Engineering a nanobody against a DcrB-related protein

The target was a DcrB-related protein from Pectobacteriaceae.

Target sequence: MSGYIDRQLDLMTQHFKGWKTQAREAIWLGNNILEGESLQASYIRDGQRIWQQQAVFALDSVQILVFTLSKTAAPSAADESRFNALLGSFTFNQ

Starting nanobody, numbered sequentially along the chain: QVQLQESGGGLVQPGGSLRLSCAASGDIFRFFLMGWYRQSPGKQRELVATIYFLGETDHVYSVKGRFTISRENAKNAWYLQMNSLKPEDTGVYYCHALDFDKRHSWGQGTQVTVSS

Computed backbone of the complex, before any changes:
């Protein structure tokens, strides 16, 4: 799990200007179904700072779920709550 | 390993349009970036356009405003819409992808010829 985020961050710093990692935290998908990692970061595009939030979960050794949200402004508390609610509502049927 | 296949190349007059397609044999969510390169005879392969996994796009200055890269995740494909074609756009166009493990994938190439 952390290896995936580390590989992504390596690529992002090589390809995106002004990359900054604001936070990396453990999170849960659904009602404690699967532990993963969240990433809050920003970078510069066309003179404008873009903020993104990601949540990454390994389903198995080859499959990964990634949820993302991107904005032209830093995420608010409401944005974070909405993102977390989306993750918490997830269920598997198979 | 994911295989890439281009289509849509051909012969076109200056000012014309073509749409290139790249079909992937697997899920393109695995790619950090997907793109198009081109190569004229006797020249090095050069980047034309890139779309990143979050949807951001880049185009080299010589094609900006004329070419647009896009993708269709459901079809495991990405595209290059080429408008206002010029003789200098002639070359073999390759689709390209870079996955999160830094592995590169390339198509076989499709010929685009813009004849005055």
């Amino acid at each position: 799990m952390s290896g995936y985020i580390d590989r992504q961050l390596d690529l992002m710093t090589q390809h995106f200007k002004g990359w900054k990692t604001q936070a990396r935290e453990a999170i849960w998908l659904g009602n404690n179904i699967l532990e993963g990692e969240s990433l809050q970061a920003s970078y510069i595009r066309d003179g404008q700072r873009i903020w993104q939030q990601q949540a990454v979960f390994a389903l198995d050794s080859v499959q990964i779920l990634v949820f993302t949200l991107s904005k032209t402004a830093a995420p608010s508390a409401a944005d974070e709550s909405r993102f977390n609610a989306l993750l918490g509502s997830f269920t598997f049927n198979q | 390993q994911v295989q890439l296949q281009e289509s849509g190349g051909g012969l076109v007059q200056p000012g014309g349009s073509l749409r290139l397609s790249c079909a992937a044999s697997g899920d393109i969510f695995r790619f950090f970036l997907m793109g198009w390169y081109r190569q004229s005879p006797g020249k090095q392969r050069e980047l034309v356009a890139t779309i990143y996994f979050l949807g951001e796009t880049d185009h080299v200055y010589s094609v900006k405003g004329r070419f647009t890269i896009s993708r269709e995740n459901a079809k495991n494909a990405w595209y290059l819409q080429m408008n206002s074609l010029k003789p200098e756009d002639t070359g073999v166009y390759y689709c390209h992808a870079l996955d999160f493990d830094k592995r590169h994938s390339w198509g076989q190439g499709t010929q685009v010829t813009v004849s005055s």

All structures and binding effects described here were predicted by computation, not measured in experiments.

The first step changed binder arginine 30 to serine in CDR1, where the arginine had no steady target contact. According to the prediction, the variant bound about as well as the starting design, which remained the template, the best design so far. Ser30 also made no steady contact, suggesting that this side chain mattered little.

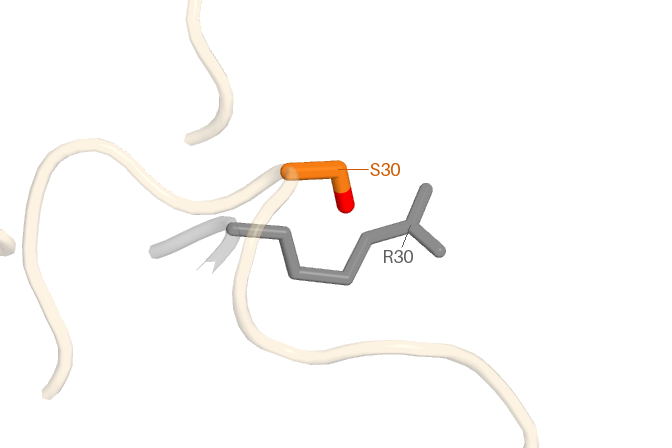
Arginine 30 to serine, with the old side chain gray and the new one orange; target residues, blue in close-ups, were too distant to draw. The close-ups each come from a single predicted structure, whose polar contacts are dashed; the text follows the consensus of the predictions, so the two can differ.

In CDR3, phenylalanine 100, which rested against target Tyr4 and Gln8, was changed to valine. Binding was expected to stay much the same, and the template was kept. Val100 touched both residues and target Arg7, so an aromatic ring seemed unnecessary here.

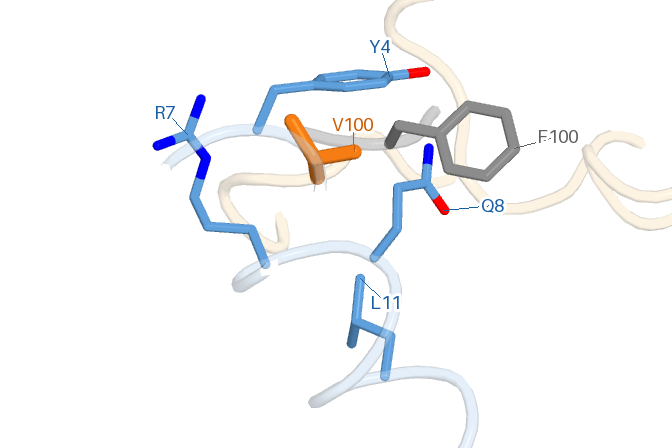
Phenylalanine 100 to valine, beside target Tyr4, Arg7, Gln8 and Leu11.

Aspartate 58 in CDR2, salt-bridged to target Arg45, was next changed to glutamate. Calculations indicated that this was neutral toward complex formation, and it was not adopted. Glu58 preserved the charge and the bridge, and its added packing against Arg45 apparently counted for little.

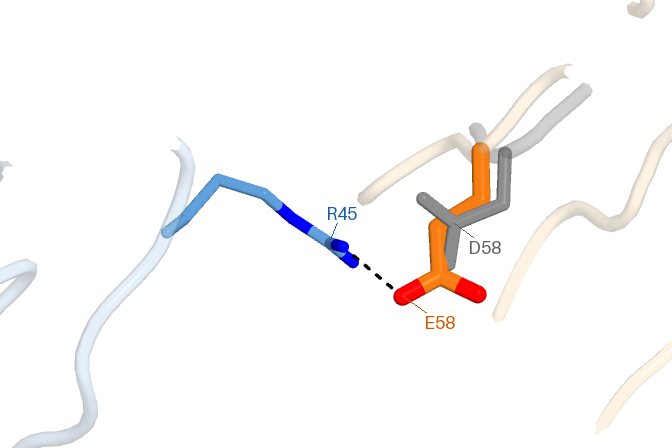
Aspartate 58 to glutamate, beside target Arg45.

The neighboring threonine 57, whose backbone hydrogen-bonded to target Arg45, was changed to leucine. The predicted outcome was a loss of affinity, so threonine stayed. The variant could not be placed reliably on the target, leaving the cause uncertain; leucine may have altered the loop shape that presented this backbone.

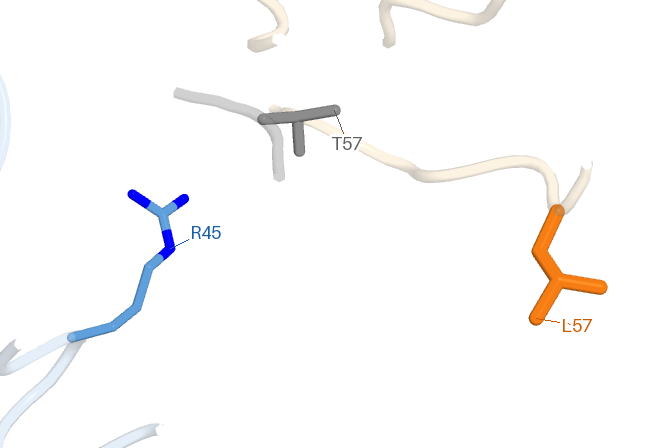
Threonine 57 to leucine, overlaid on the template's pose near target Arg45.

Tyrosine 52 in CDR2, lying against target His15 and Phe16, was changed to proline. Set against the template, this variant was a weaker predicted binder and was discarded. No dependable pose emerged. Proline restricts the backbone and lacks an amide hydrogen, so it may have distorted the loop.

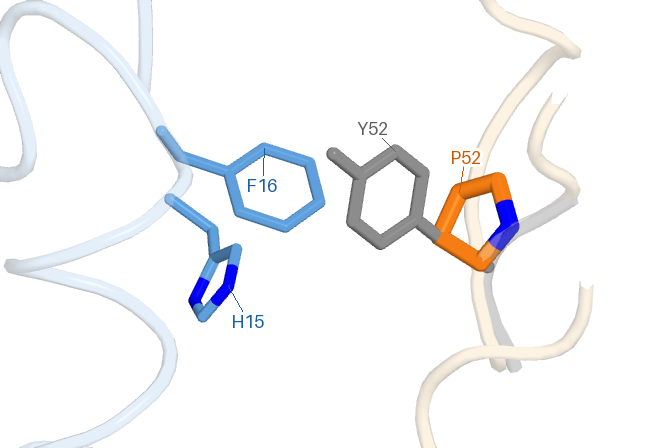
Tyrosine 52 to proline, overlaid on the template's pose near target His15 and Phe16.

The next step combined isoleucine 28 to glutamate with phenylalanine 100 to leucine. Ile28 had no stable target contact, while Phe100 touched target Tyr4 and Gln8. According to the prediction, the pair left binding about the same, and the template stood. Glu28 reached target Val62 and Leu100 kept the phenylalanine's partners, without evident net benefit.

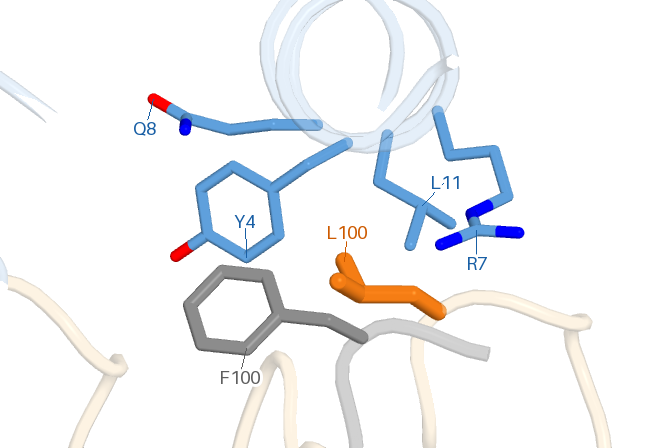
Phenylalanine 100 to leucine, beside target Tyr4, Arg7, Gln8 and Leu11.

Phenylalanine 100 to leucine was then paired with glutamate 56 to glutamine. In CDR2, Glu56 lay against target Tyr43 and Arg45, hydrogen-bonding to the former and salt-bridging to the latter. Given both substitutions, the nanobody was expected to bind better, and it became the template.

The pose shifted. Gln56 gave up the salt bridge, settled among target Met12, Phe16, Tyr43 and Gln52, and hydrogen-bonded to Gln52. Leu100 added packing and a backbone hydrogen bond to target Arg7, while binder Asp27 and Phe29 gained contacts with target Val62 and Tyr4, respectively. A neutral amide plausibly suited its partly nonpolar surroundings better than a charge would, but Gln56 was never tested alone, so the credit belonged to the pair.

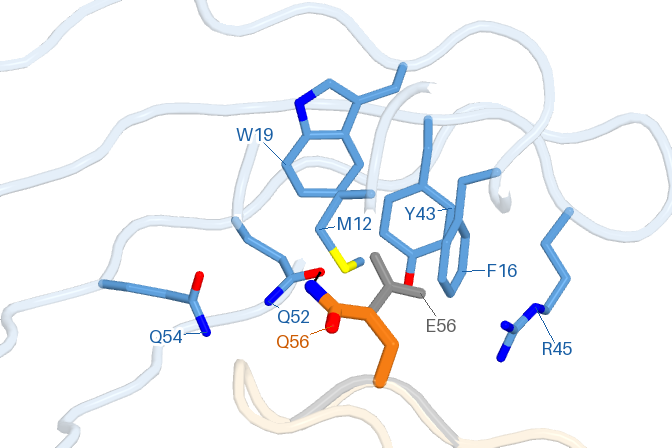
Glutamate 56 to glutamine, with the old binder overlaid on the new pose near target Met12, Phe16, Tyr43, Arg45 and Gln52.

On this template, tyrosine 52, now touching target Met12 and Phe16, was changed to serine. Calculations indicated little effect on complex formation, and tyrosine was retained. Ser52 kept both partners, and binder Leu33 came against target His15 and Phe16, perhaps compensating for the ring. The earlier proline result therefore probably reflected more than lost bulk.

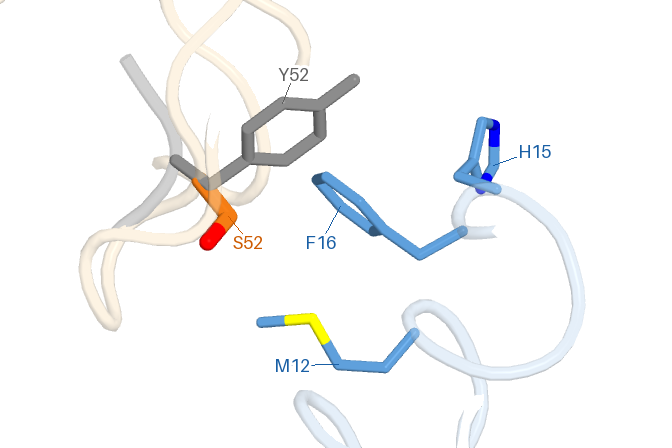
Tyrosine 52 to serine, beside target Met12, His15 and Phe16.

Phenylalanine 29 in CDR1 was changed to tyrosine. It had contacted target Tyr4, Ser61, Val62 and Ile64, with a backbone hydrogen bond to Tyr4. The predicted outcome was essentially unchanged affinity, so the template stood. Tyr29 kept all but the Ser61 contact, and its hydroxyl found no evident partner.

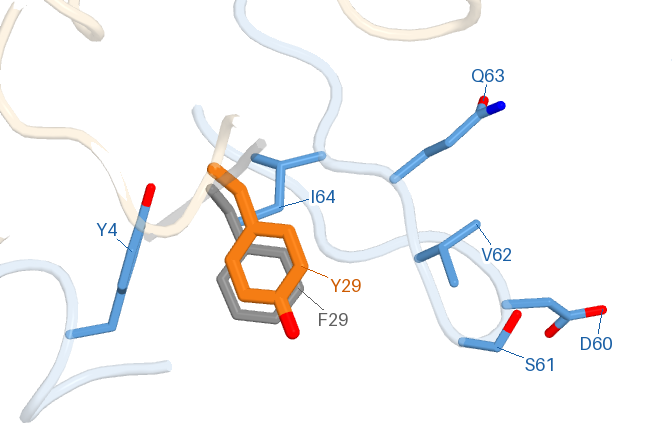
Phenylalanine 29 to tyrosine, beside target Tyr4, Ser61, Val62 and Ile64.

Isoleucine 28, which now grazed target Val62, was changed to glutamate on its own. Compared with the template, the variant was a stronger predicted binder and replaced it. Glu28 formed a backbone-to-backbone hydrogen bond with Val62, lay against target Ile64 and hydrogen-bonded to that residue's backbone. Framework Asn73 of the nanobody also engaged target Leu65 and the backbone of Val66. The shifted pose had probably brought these bonds within reach, which would explain why the earlier pair containing Glu28 gained nothing.

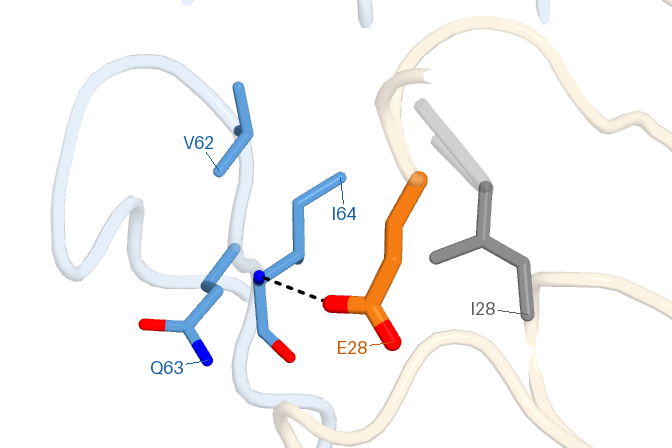
Isoleucine 28 to glutamate, beside target Val62, Gln63 and Ile64.

Binder leucine 100, which sat against target Tyr4, Arg7 and Gln8, was changed to arginine. According to the prediction, this variant bound far worse, and it was dropped. Its pose was unresolved, but a positive charge beside target Arg7 was a plausible cause, since phenylalanine, valine and leucine had all been tolerated.

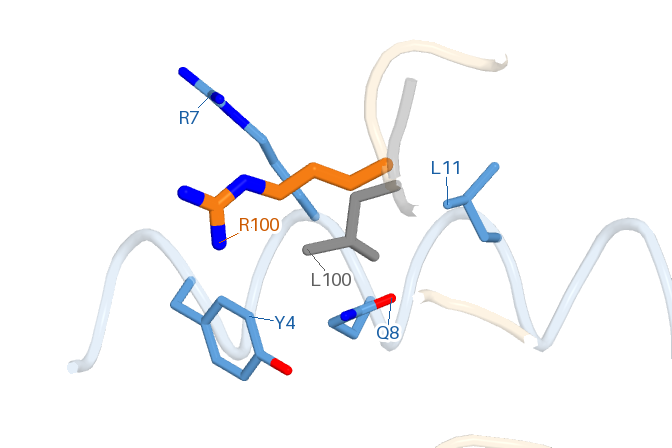
Leucine 100 to arginine, beside target Tyr4, Arg7, Gln8 and Leu11.

Phenylalanine 53 in CDR2, which spanned target Tyr4, Gln8, Ile64 and Val66, was changed to isoleucine. With this substitution the nanobody was expected to bind better, and it was carried forward. Ile53 touched only Ile64, so added contact could not explain the gain. The smaller side chain may have relieved crowding between the target's helix and strand.

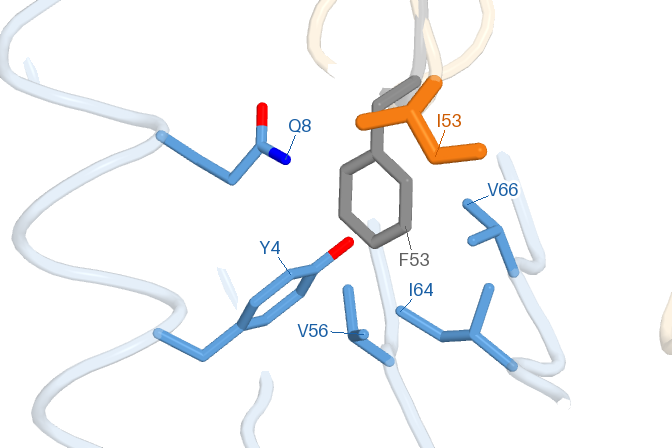
Phenylalanine 53 to isoleucine, beside target Tyr4, Gln8, Val56, Ile64 and Val66.

Another step combined glutamine 56 to serine with leucine 98 to alanine. Gln56 was nestled among target Met12, Phe16, Tyr43 and Gln52, whereas Leu98 in CDR3 only brushed target His15. Calculations indicated that the pair strongly disfavored complex formation, and neither was kept. No reliable pose was found. Serine may have been too short to replace glutamine, but the two effects could not be separated.

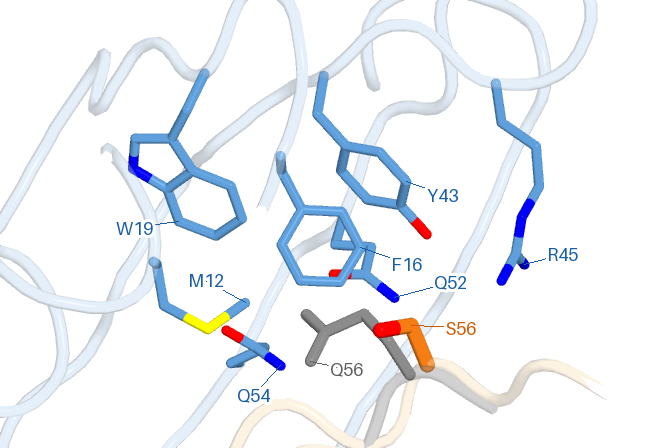
Glutamine 56 to serine, overlaid on the template's pose near target Met12, Phe16, Tyr43 and Gln52.

Leucine 54 in CDR2 was changed to isoleucine. The leucine touched target Met12, and its backbone hydrogen-bonded to target Gln54 and Thr68. The predicted outcome was a large loss of affinity, so leucine stayed. Ile54 lacked those bonds and contacted target Met12, Phe16, Tyr43 and Gln52, the patch used by binder Gln56, which lost its contact with Met12. Branching next to the backbone probably rearranged the loop.

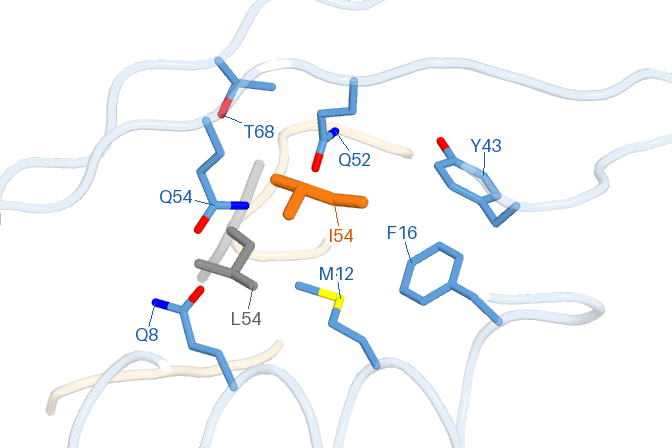
Leucine 54 to isoleucine, beside target Met12, Phe16, Tyr43, Gln52, Gln54 and Thr68.

Phenylalanine 31 in CDR1, whose only target contact was a backbone hydrogen bond to Gln8, was changed to isoleucine. Set against the template, the variant was a stronger predicted binder and took its place. Ile31 kept the bond, while binder Ala74 lost a backbone hydrogen bond with target Ile64. These contacts did not explain the improvement.

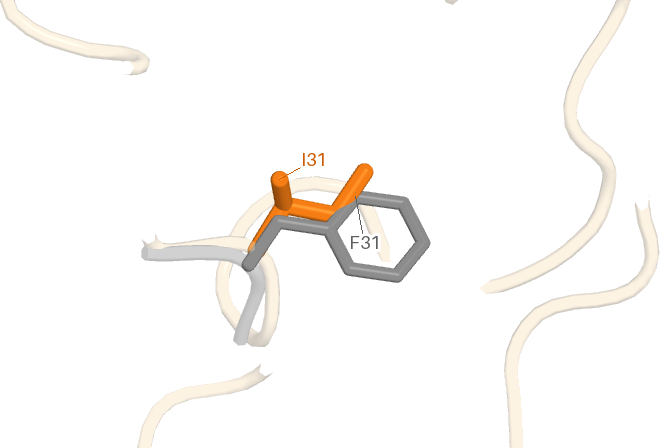
Phenylalanine 31 to isoleucine, with no target residue near enough to draw.

Binder leucine 54, still bonded through its backbone to target Gln54 and Thr68, was then changed to arginine. According to the prediction, the variant bound far worse, and it was set aside. It had no trustworthy pose. Since nonpolar isoleucine had also fared badly, the site probably depended on leucine's shape as well as its lack of charge.

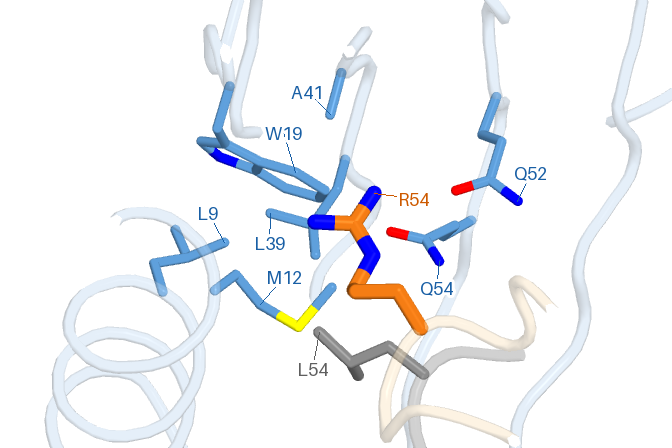
Leucine 54 to arginine, overlaid on the template's pose near target Leu9, Met12, Trp19, Leu39 and Gln54.

Glycine 26 in CDR1, in glancing contact with target Val62, was changed to phenylalanine. Given this substitution, the nanobody was expected to bind worse, so glycine was retained. Phe26 likewise only skimmed Val62, while binder Glu28 shifted its packing from target Ile64 to Gln63. Glycine's flexibility may have helped position the loop.

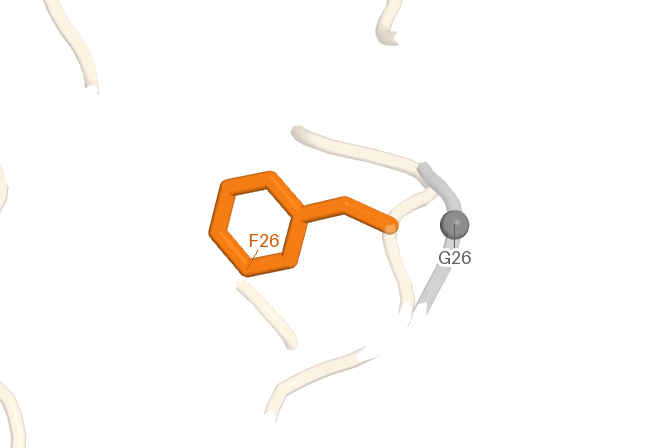
Glycine 26 to phenylalanine, with no target residue near enough to draw.

Glycine 55 in CDR2, which lightly touched target Gln54 and Thr68, was changed to glutamate. Calculations indicated that this was roughly neutral toward complex formation, and the template was unchanged. Glu55 lay against target Val66 and Thr68 and hydrogen-bonded to Thr68, but binder Leu54 lost its own bond to that residue. The effects may have canceled.

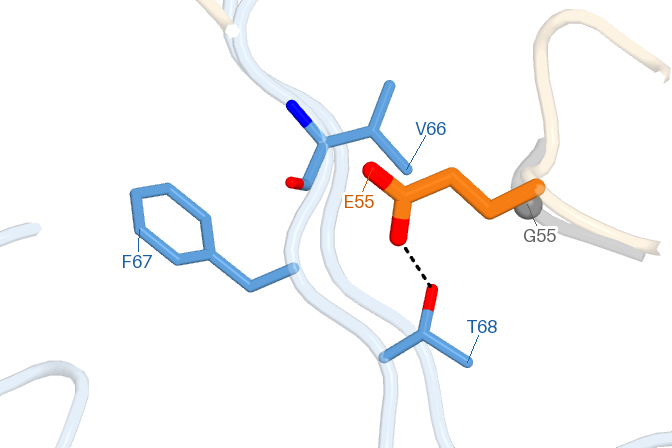
Glycine 55 to glutamate, beside target Val66, Phe67 and Thr68.

Binder isoleucine 53, resting on target Ile64, was changed back to phenylalanine. The predicted outcome was a large loss of affinity, and isoleucine stayed. Phe53 again reached target Tyr4, Gln8, Ile64 and Val66, but binder Asp27 lost contact with target Val62, and Glu28 lost its hydrogen bonds to Val62 and Ile64. The ring apparently made its contacts at the expense of CDR1.

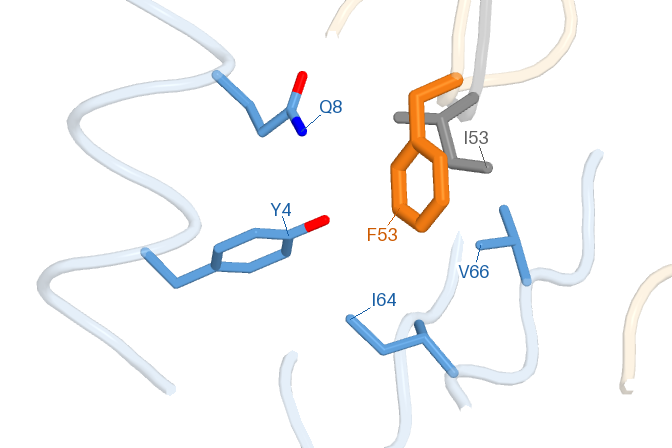
Isoleucine 53 to phenylalanine, beside target Tyr4, Gln8, Ile64 and Val66.

The best design overall thus carried isoleucine 28 to glutamate, phenylalanine 31 to isoleucine, phenylalanine 53 to isoleucine, glutamate 56 to glutamine and phenylalanine 100 to leucine. It was predicted to bind far better than the starting nanobody, although its interface was modeled with only moderate confidence.

Final sequence: QVQLQESGGGLVQPGGSLRLSCAASGDEFRIFLMGWYRQSPGKQRELVATIYILGQTDHVYSVKGRFTISRENAKNAWYLQMNSLKPEDTGVYYCHALDLDKRHSWGQGTQVTVSS

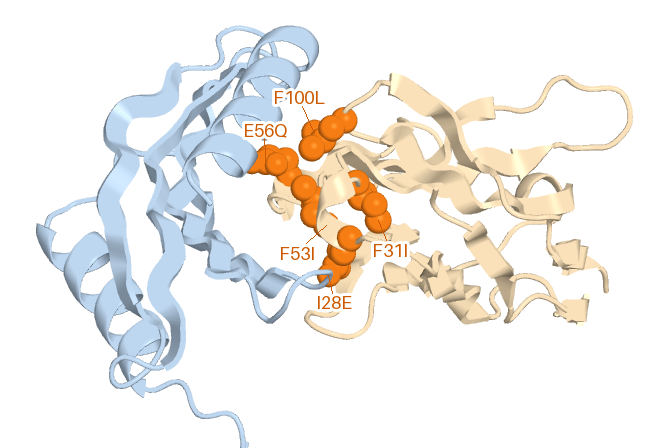
The final complex, with the target pale blue, the binder pale orange and the substituted side chains shown as orange spheres.

Against this target, the predictions favored a binder that hydrogen-bonded along the target backbone from Val62 to Val66 while covering the surface from Tyr4 to Phe16. In CDR1, that meant glutamate at 28, an aromatic ring at 29, glycine at 26 and, for unclear reasons, isoleucine at 31, with Phe32 lying on the target helix. In CDR2, they favored compact, nonpolar isoleucine at 53, leucine at 54 and threonine at 57. Neutral glutamine at 56 was favored together with leucine at 100, a CDR3 position that accepted each nonpolar side chain tried.

The predictions argued against proline at binder position 52, phenylalanine at 26 or 53, isoleucine or arginine at 54, leucine at 57, arginine at 100, and shortening 56 and 98 together. Extra side-chain contact alone did not reliably improve predicted binding, and it was best avoided where it cost the backbone hydrogen bonds of CDR1 or CDR2.